The binder covered a surface of molybdopterin-guanine dinucleotide biosynthesis protein B from Halobacillus made up of several β-strands, their connecting loops and the flanking helices. All structures and binding outcomes here came from computation, with no experimental measurement.

Target sequence: MAHPPIFQVVGYKKSGKTSTLEKLIHYGDQLGDRVAVVKHHGHTTPLDEAHRLNDSARLHENGAFITSVTGADEVQMQMKSSLSLEKMVKWYSFLEPDLILVEGYKKATYPKAVIIKKNEDLELLDLDNIQVVLTWEDNILITRPVPVYSIHHWTENIEELYSIIKGDHHSE

Starting minibinder, 81 residues: MSRRERREEEIRELEEEIAKLEEKAAEKAAEAGIDSDDSHSMRFRGRGSLESIERFLNMLVAFIEEIIEELEEKLEEKEKS

In silico complex, binder last:
Amino acid sequence: MAHPPIFQVVGYKKSGKTSTLEKLIHYGDQLGDRVAVVKHHGHTTPLDEAHRLNDSARLHENGAFITSVTGADEVQMQMKSSLSLEKMVKWYSFLEPDLILVEGYKKATYPKAVIIKKNEDLELLDLDNIQVVLTWEDNILITRPVPVYSIHHWTENIEELYSIIKGDHHSE
Amino acid sequence: MSRRERREEEIRELEEEIAKLEEKAAEKAAEAGIDSDDSHSMRFRGRGSLESIERFLNMLVAFIEEIIEELEEKLEEKEKS
């Protein structure tokens, strides 16, 4: 493949995006997949996430331009930048991960799961390239011709969902 | 020196290099007048291995170097007649 599969999880605040991604990451890790994740932050202060770089964070001014933090089993980076999602995905692709997961970025057109918590969220079905819908309630009508799972039970089908996410290419 | 100790030393060296690159990027962004309302994060999960962390830090070096190049190009365009 020229690049790893890229898949978005989209939903409004408190819709379960982060929890869904965490379960996907955990499942991929159990399979031995290297999974990269891209997130947008609205309220995180960069200084808290740059503890290992405290002196450098002060030199980077309030709300440092780029900071990074190394943990026991992951590395996180936070950046104030006009850098596009496409560039971030390009750099992650350089490391040849098995999967790139993206939280949010509703304007991007990568394949995606959309989480529908309430009827007001149905406008998200107008987004491009929806492959899967997760719903909070069974009585929310989804008319798109895509698999629909309950957000409360979708992990019972995690193998099927993960295969969709990776774009399993049987014909290759 | 053990393989683990060698990787830990390489990781520390990469962290120092990254801190210097982060400072340089901030200086170039300030010079270019860049002020962004957006904040992004990237998270890479290794399988609890120093090798995976080292690979990510090497990527981060290259990533910040590219950002610095883009900022320098913006500064050069601003200074062109």

The starting design, which had no reliable docked pose, was the first baseline. Each candidate was made from, and compared with, the best design up to that point.

## Candidate 1: G48I

The binder's loop residue Gly48 had no dependable contacts. Replacing it with isoleucine was predicted to be tolerated, with no real gain, and was not kept. Ile48 made a backbone hydrogen bond to target Ala72 and lay against target Glu74, apparently to little effect.

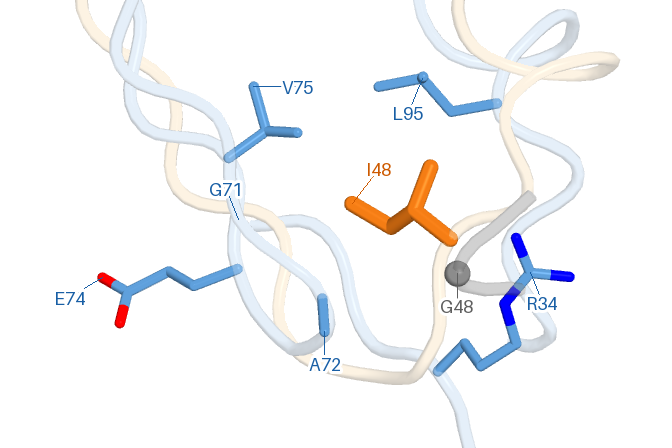
G48I near target Ala72 and Glu74, with the old binder laid onto the new pose, the old side chain gray, the new one orange and target residues blue. Throughout, dashed lines are the polar contacts of just the one model drawn; some don't hold up in repeat predictions, and the text doesn't count them.

## Candidate 2: E23L+S36D

Binder Glu23, in the first helix, and Ser36, in a loop, had no assignable partners. The pair of changes was computed to be neutral and was dropped. There was still no reliable pose to interpret.

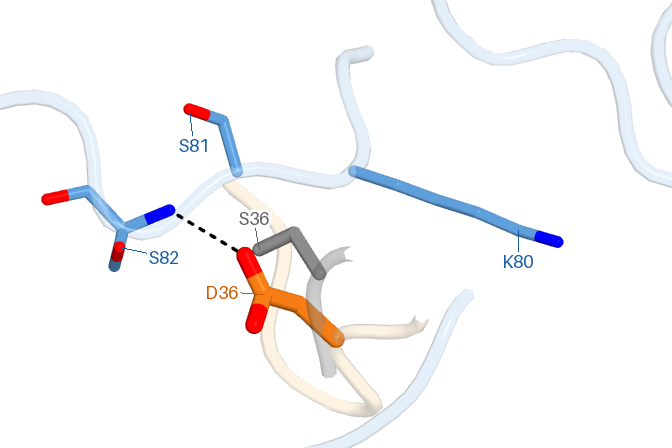
S36D beside target Lys80, Ser81 and Ser82.

## Candidate 3: R43K+E66V

Arg43 in the binder's strand and Glu66 in its second helix likewise lacked defined contacts. Predicted binding stayed about the same, as did the uncertainty over placement. The starting design remained the baseline.

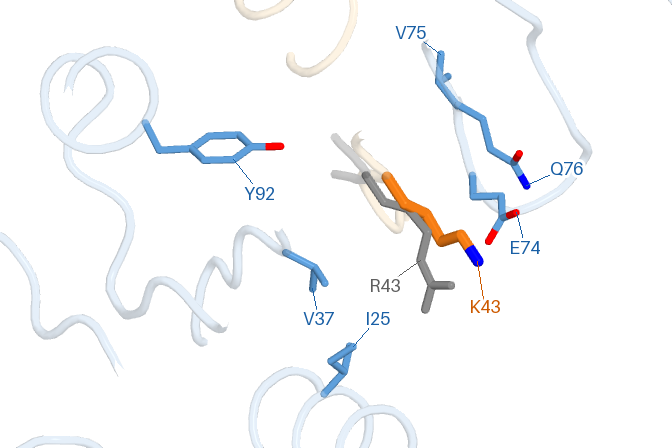
R43K with target Val37, Glu74, Gln76 and Tyr92.

## Candidate 4: S41T+F44Y

Ser41 and Phe44, both in the binder's strand, had no established partners. This candidate was predicted to bind more tightly and became the baseline.

A defined pose appeared. Thr41 paired its backbone with target Lys39, hydrogen-bonded to target His41 and touched target Gln78. Tyr44 paired with target Val75 and rested on target Arg34 and Leu95. Threonine favors β-structure and tyrosine adds a polar tip to the ring, so either may have helped seat the strand.

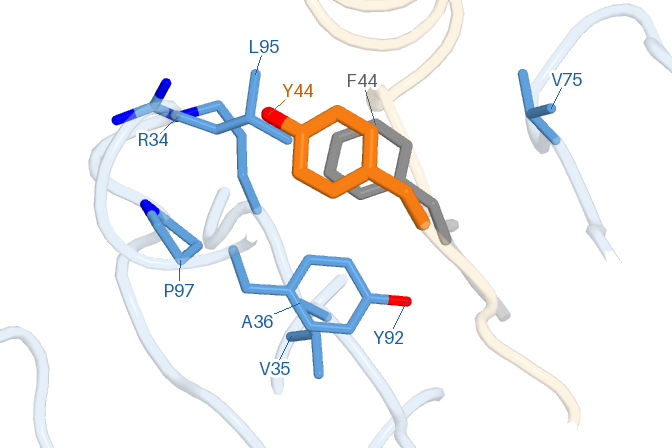
F44Y among target Arg34, Ala36, Val75 and Leu95.

## Candidate 5: R55N+F56I

In the binder's second helix, Arg55 grazed target Leu95, while Phe56 packed against target Val75, Tyr92 and Leu95. The changes were computed to be unfavorable and were discarded. Asn55 held no lasting contact, and Ile56 reached only Val75. Reduced coverage of this hydrophobic patch may have contributed, as may the weaker helix preference of asparagine.

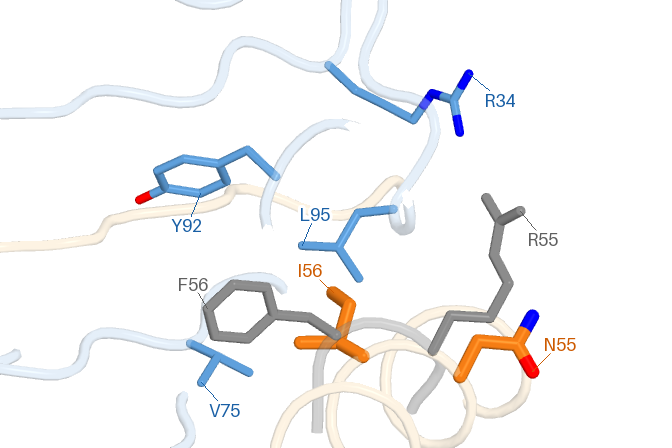
R55N+F56I facing target Val75, Tyr92 and Leu95.

## Candidate 6: F63V

Phe63, farther along that binder helix, touched target Met77, Met79, Leu83 and Trp91. With valine there, the design was predicted to bind more tightly, and it became the baseline.

Val63 touched only Trp91, but binder His40 and Met42 now reached target Met79. The ring had probably crowded the site, and a smaller residue let the strand settle against it.

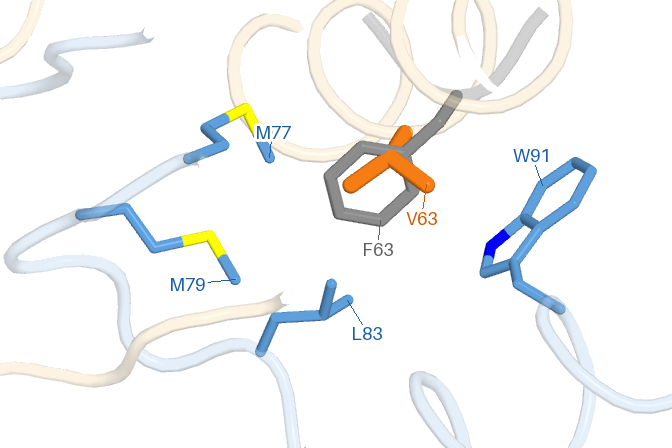
F63V with target Met77, Met79, Leu83 and Trp91.

## Candidate 7: Y44R+I67V

Binder Tyr44 lay on target Arg34, Ala36 and Leu95 and paired with target Val75. Ile67, in the binder's second helix, contacted target Phe65, Ile66, Ser81 and Leu83. The combination was predicted to be severely damaging and was rejected. No reliable pose survived. A positive charge near Arg34 and a shortened hydrophobic side chain were both plausible causes.

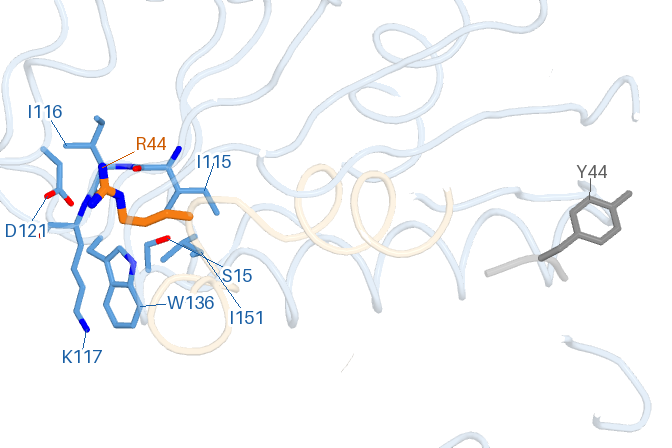
Y44R, with the variant laid onto the earlier design's pose and target Ser15, Ile115, Lys117 and Trp136 drawn.

## Candidate 8: D37S+E66S

The binder's loop residue Asp37 only brushed target His41, Gly42 and His43. Binder Glu66 touched target Leu83, formed a salt bridge with target Lys87 and hydrogen-bonded to target Trp91. Predicted binding was weaker with the two serines, so the baseline stood.

Ser37 gained a backbone hydrogen bond to target Thr44, but Ser66 scarcely reached Trp91. Losing the long acidic side chain probably outweighed that gain.

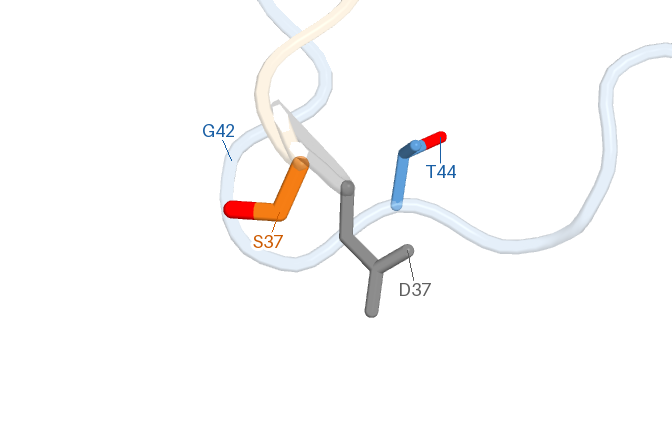
D37S near target Gly42 and Thr44.

## Candidate 9: E16Q+L57A

Glu16, in the binder's first helix, had no persistent target contact, and Leu57, in the second, touched target Val75. These changes were computed to be strongly unfavorable and were not kept. The pose became unreliable. One lost contact hardly explained so much, though Leu57 may also have supported the binder's fold.

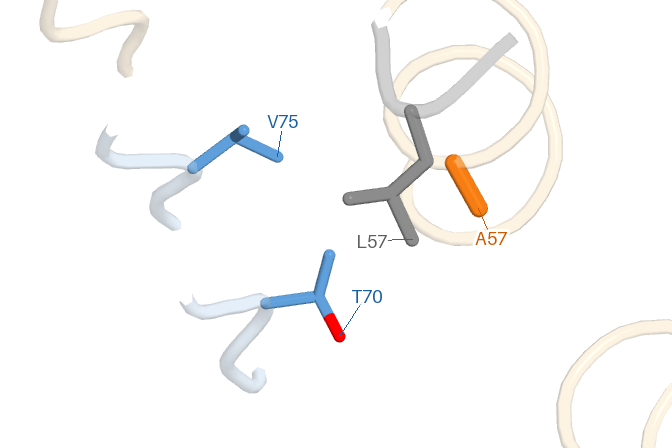
L57A beside target Thr70 and Val75.

## Candidate 10: Y44V+I67Y

Binder Tyr44 covered target Arg34, Ala36 and Leu95, and binder Ile67 sat against target Phe65, Ile66, Ser81 and Leu83. The candidate was predicted to bind far more weakly and was set aside.

Val44 preserved the backbone pairing with target Val75 but packed only against Ala36. Tyr67 lay on target Ser82, Leu83 and Lys87, and the binder shifted. Too little bulk at one site, too much at the other, or both may have displaced it.

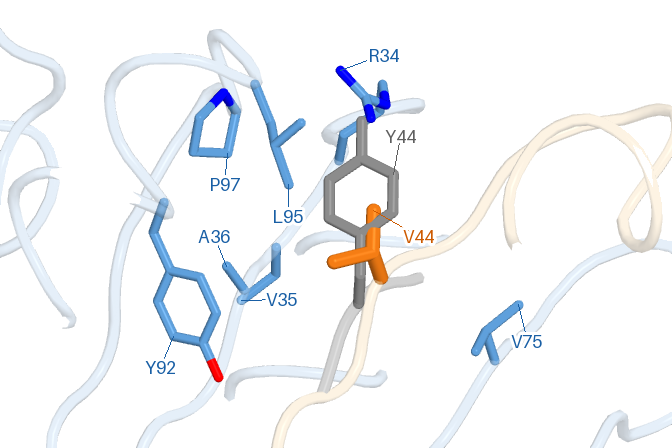
Y44V among target Arg34, Ala36, Val75 and Leu95.

## Candidate 11: D38S+I67N

The binder's loop residue Asp38 touched and hydrogen-bonded to target His40, while binder Ile67 occupied its largely hydrophobic patch. The pair was predicted to be damaging and was dropped.

Ser38 bonded to the backbone of target Ser81 instead. Asn67 hydrogen-bonded to target Ser82 and still touched target Leu83, and the pose moved. The new polar bonds apparently did not repay the loss of the His40 contact and the nonpolar packing.

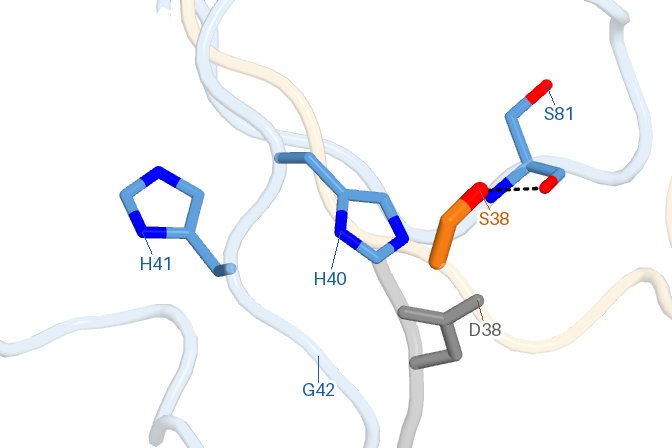
D38S with target His40 and Ser81.

## Candidate 12: F56W

Binder Phe56 rested on target Val75, Tyr92 and Leu95. Enlarging it to tryptophan was computed to be unfavorable, leaving the baseline unchanged. Trp56 retained those partners and added target Gln76, but binder Ile53 lost target Glu74 and Val75. In this background, the larger ring may have displaced its neighbor.

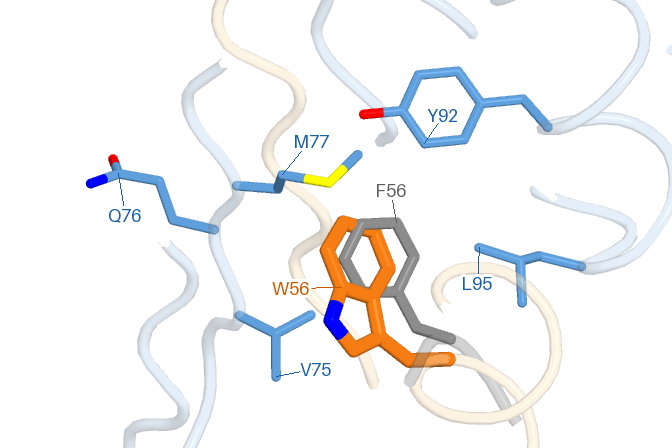
F56W against target Val75, Gln76, Tyr92 and Leu95.

## Candidate 13: R47Q+V63A

Arg47, in the loop after the binder's strand, touched target Gly32, and binder Val63 touched target Trp91. The changes were predicted to be advantageous, and both were carried forward.

Gln47 kept Gly32 and added hydrogen bonds to target Asp29 and the backbone of target Asp33. Ala63 still reached Trp91, while binder Asp38 and His40 gained bonds to the target backbone at Ser81 and Leu83, respectively. Either glutamine's bonds or alanine's small size and helix preference could have helped.

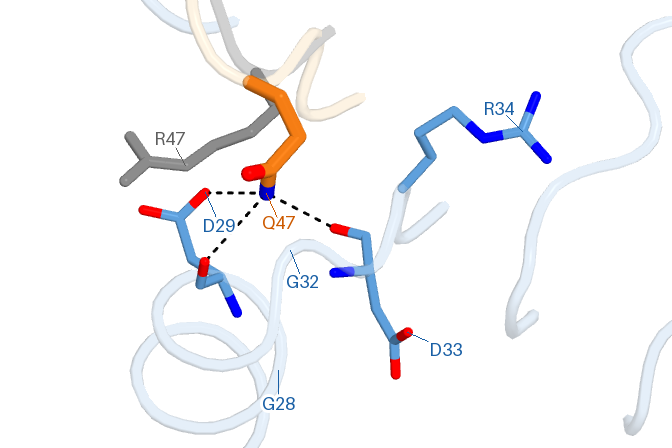
R47Q near target Asp29, Gly32 and Asp33.

## Candidate 14: H40T+S52M

His40 in the binder's strand bonded to the target backbone at Met79, Ser81 and Leu83, packed against target Leu83, Met88 and Tyr105, and hydrogen-bonded to that tyrosine. Ser52, in the binder's second helix, skimmed target Arg34. Tighter binding was predicted, making this candidate the baseline.

Thr40 gave up Tyr105 but kept the other contacts and added backbone pairing with Ser81. Met52 packed against Arg34. A better-paired strand was a plausible reason, although the two changes were not tested separately.

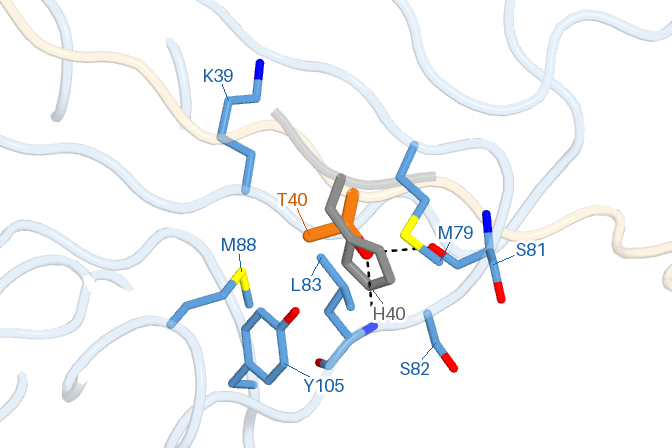
H40T with target Met79, Ser81, Leu83, Met88 and Tyr105.

## Candidate 15: D38E+F56W

Binder Asp38 now paired its backbone with target Ser81, and binder Phe56 still lay on target Val75, Tyr92 and Leu95. Together the changes were computed to be favorable, and they entered the baseline.

Glu38 held Ser81 while reaching target His40 with a hydrogen bond. Trp56 packed against target Val75, Gln76 and Met77, and binder Arg55 gained a salt bridge to target Glu96. Since F56W alone had been unfavorable, the gain may have come from glutamate's longer reach or from intervening changes that let the ring sit differently.

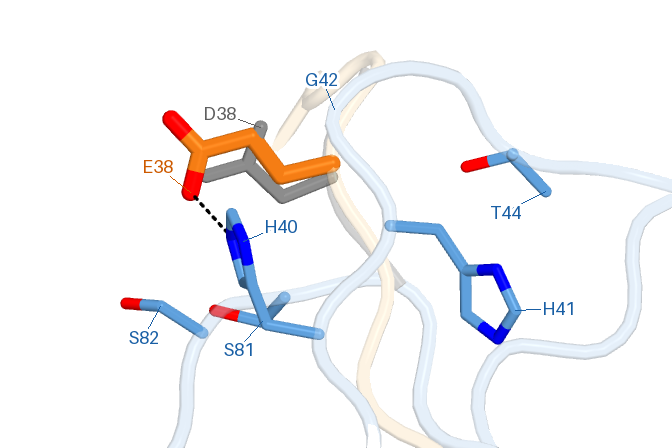
D38E beside target His40 and Ser81.

## Candidate 16: Y44F+M59F

Binder Tyr44 contacted target Arg34, Val35, Ala36, Val75 and Leu95. Met59, in the binder's second helix, nestled among target Trp91, Tyr92, Phe94 and Leu95. The double change was predicted to be highly damaging and was rejected.

Phe44 kept its backbone pairing and many neighbors, whereas Phe59 touched only Trp91 and Leu95. The bridge from binder Arg55 to target Glu96 also disappeared. A rigid ring may have fitted worse than flexible methionine, but the missing tyrosine hydroxyl could also have mattered.

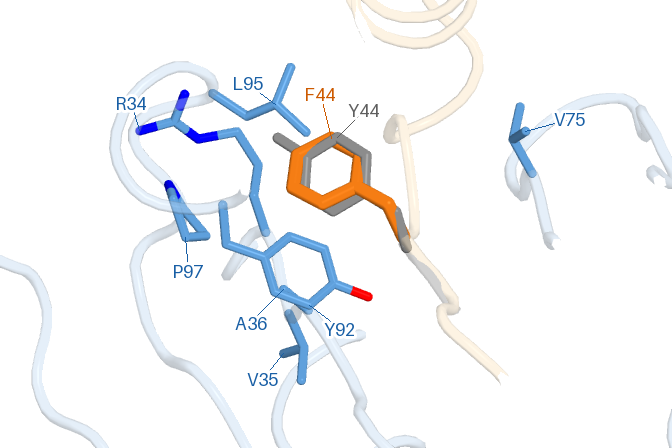
Y44F with target Arg34, Ala36, Tyr92, Leu95 and Pro97.

## Candidate 17: T41W

Binder Thr41 paired with target Lys39 and hydrogen-bonded to target His41 and Gln78. The tryptophan version was predicted to bind more weakly and was not adopted. Trp41 kept the backbone pairing and packed against target Lys39 and Gln76, but lost both other hydrogen bonds. This polar site seemed to suit threonine better than a bulky ring.

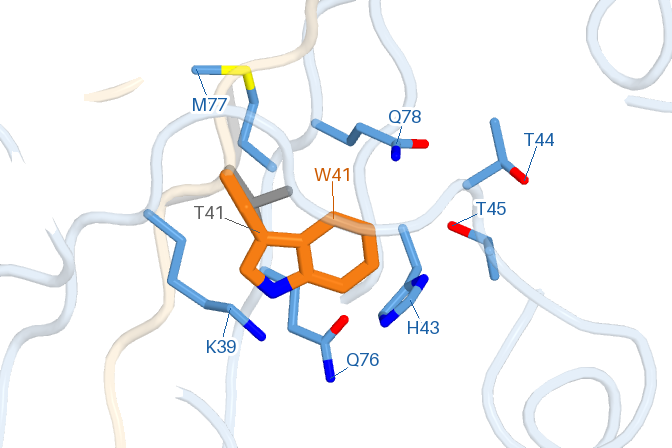
T41W among target Lys39, Gln76 and Gln78.

## Candidate 18: G48I+I53K

Binder Gly48 made only glancing contact with target Ala72 and Asp73, and Ile53, in the binder's second helix, touched target Thr70. The changes were predicted to be tolerated without benefit, so the baseline stayed. Ile48 bonded to the Ala72 backbone and packed along target Ala72 to Val75, while Lys53 retained Thr70. As in candidate 1, added contact at this loop brought no evident gain.

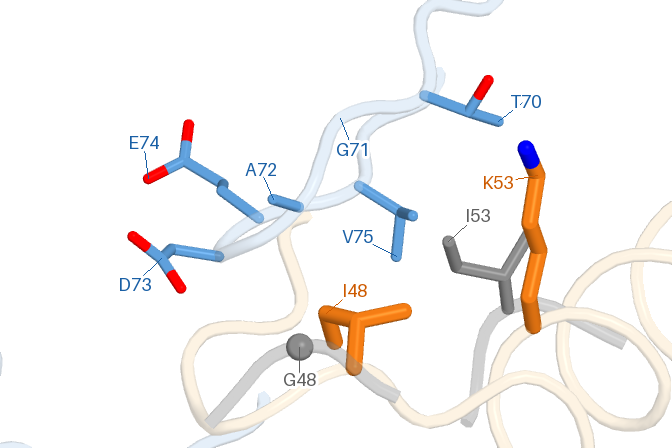
G48I+I53K along target Thr70 to Val75.

## The final design

Candidate 15 was the best overall, carrying D38E, H40T, S41T, F44Y, R47Q, S52M, F56W and F63A. It was predicted to bind far more tightly than the start, with a confidently modelled interface.

Final sequence: MSRRERREEEIRELEEEIAKLEEKAAEKAAEAGIDSDESTTMRYRGQGSLEMIERWLNMLVAAIEEIIEELEEKLEEKEKS

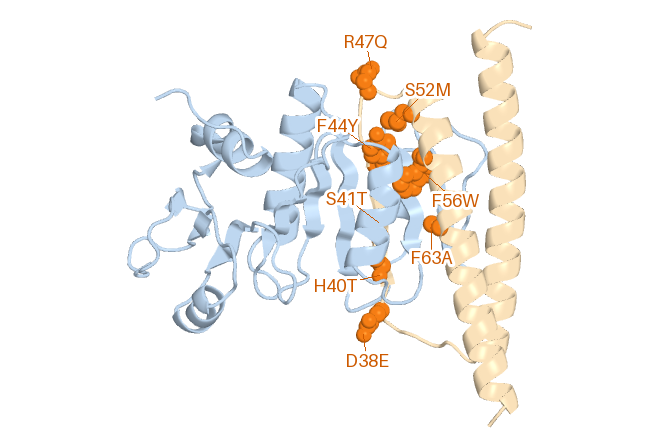
The final complex, with the target pale blue, the binder pale orange and side chains that differ from the start as orange spheres.

## What the target wants

The predictions favored a binder strand, residues 39 to 45, whose backbone paired with two target segments, Val35 to His41 and Val75 to Ser81. Along the binder, they favored threonine at 40 and 41, tyrosine at 44 and glutamate just before the strand at 38. Binder Met42 supplied hydrophobic packing, while binder Arg43 and Arg45 met target Glu22, Asp29, Asp73 and Glu74.

The binder's second helix covered the hydrophobic surface around target Val75, Met77, Trp91 and Leu95. There the predictions favored an aromatic residue at binder position 56, leucine at 57, methionine at 59, a small residue at 63 and isoleucine at 67. Binder Arg55, Glu66 and Glu70 added polar contacts to target Glu96, Trp91 and Lys87, respectively.

Among single changes, the predictions argued against large rings at binder positions 41 and 63, and against assuming tryptophan improves on phenylalanine at 56. Replacing binder Tyr44, Leu57, Met59 or Ile67 also looked risky, though that evidence came only from paired changes.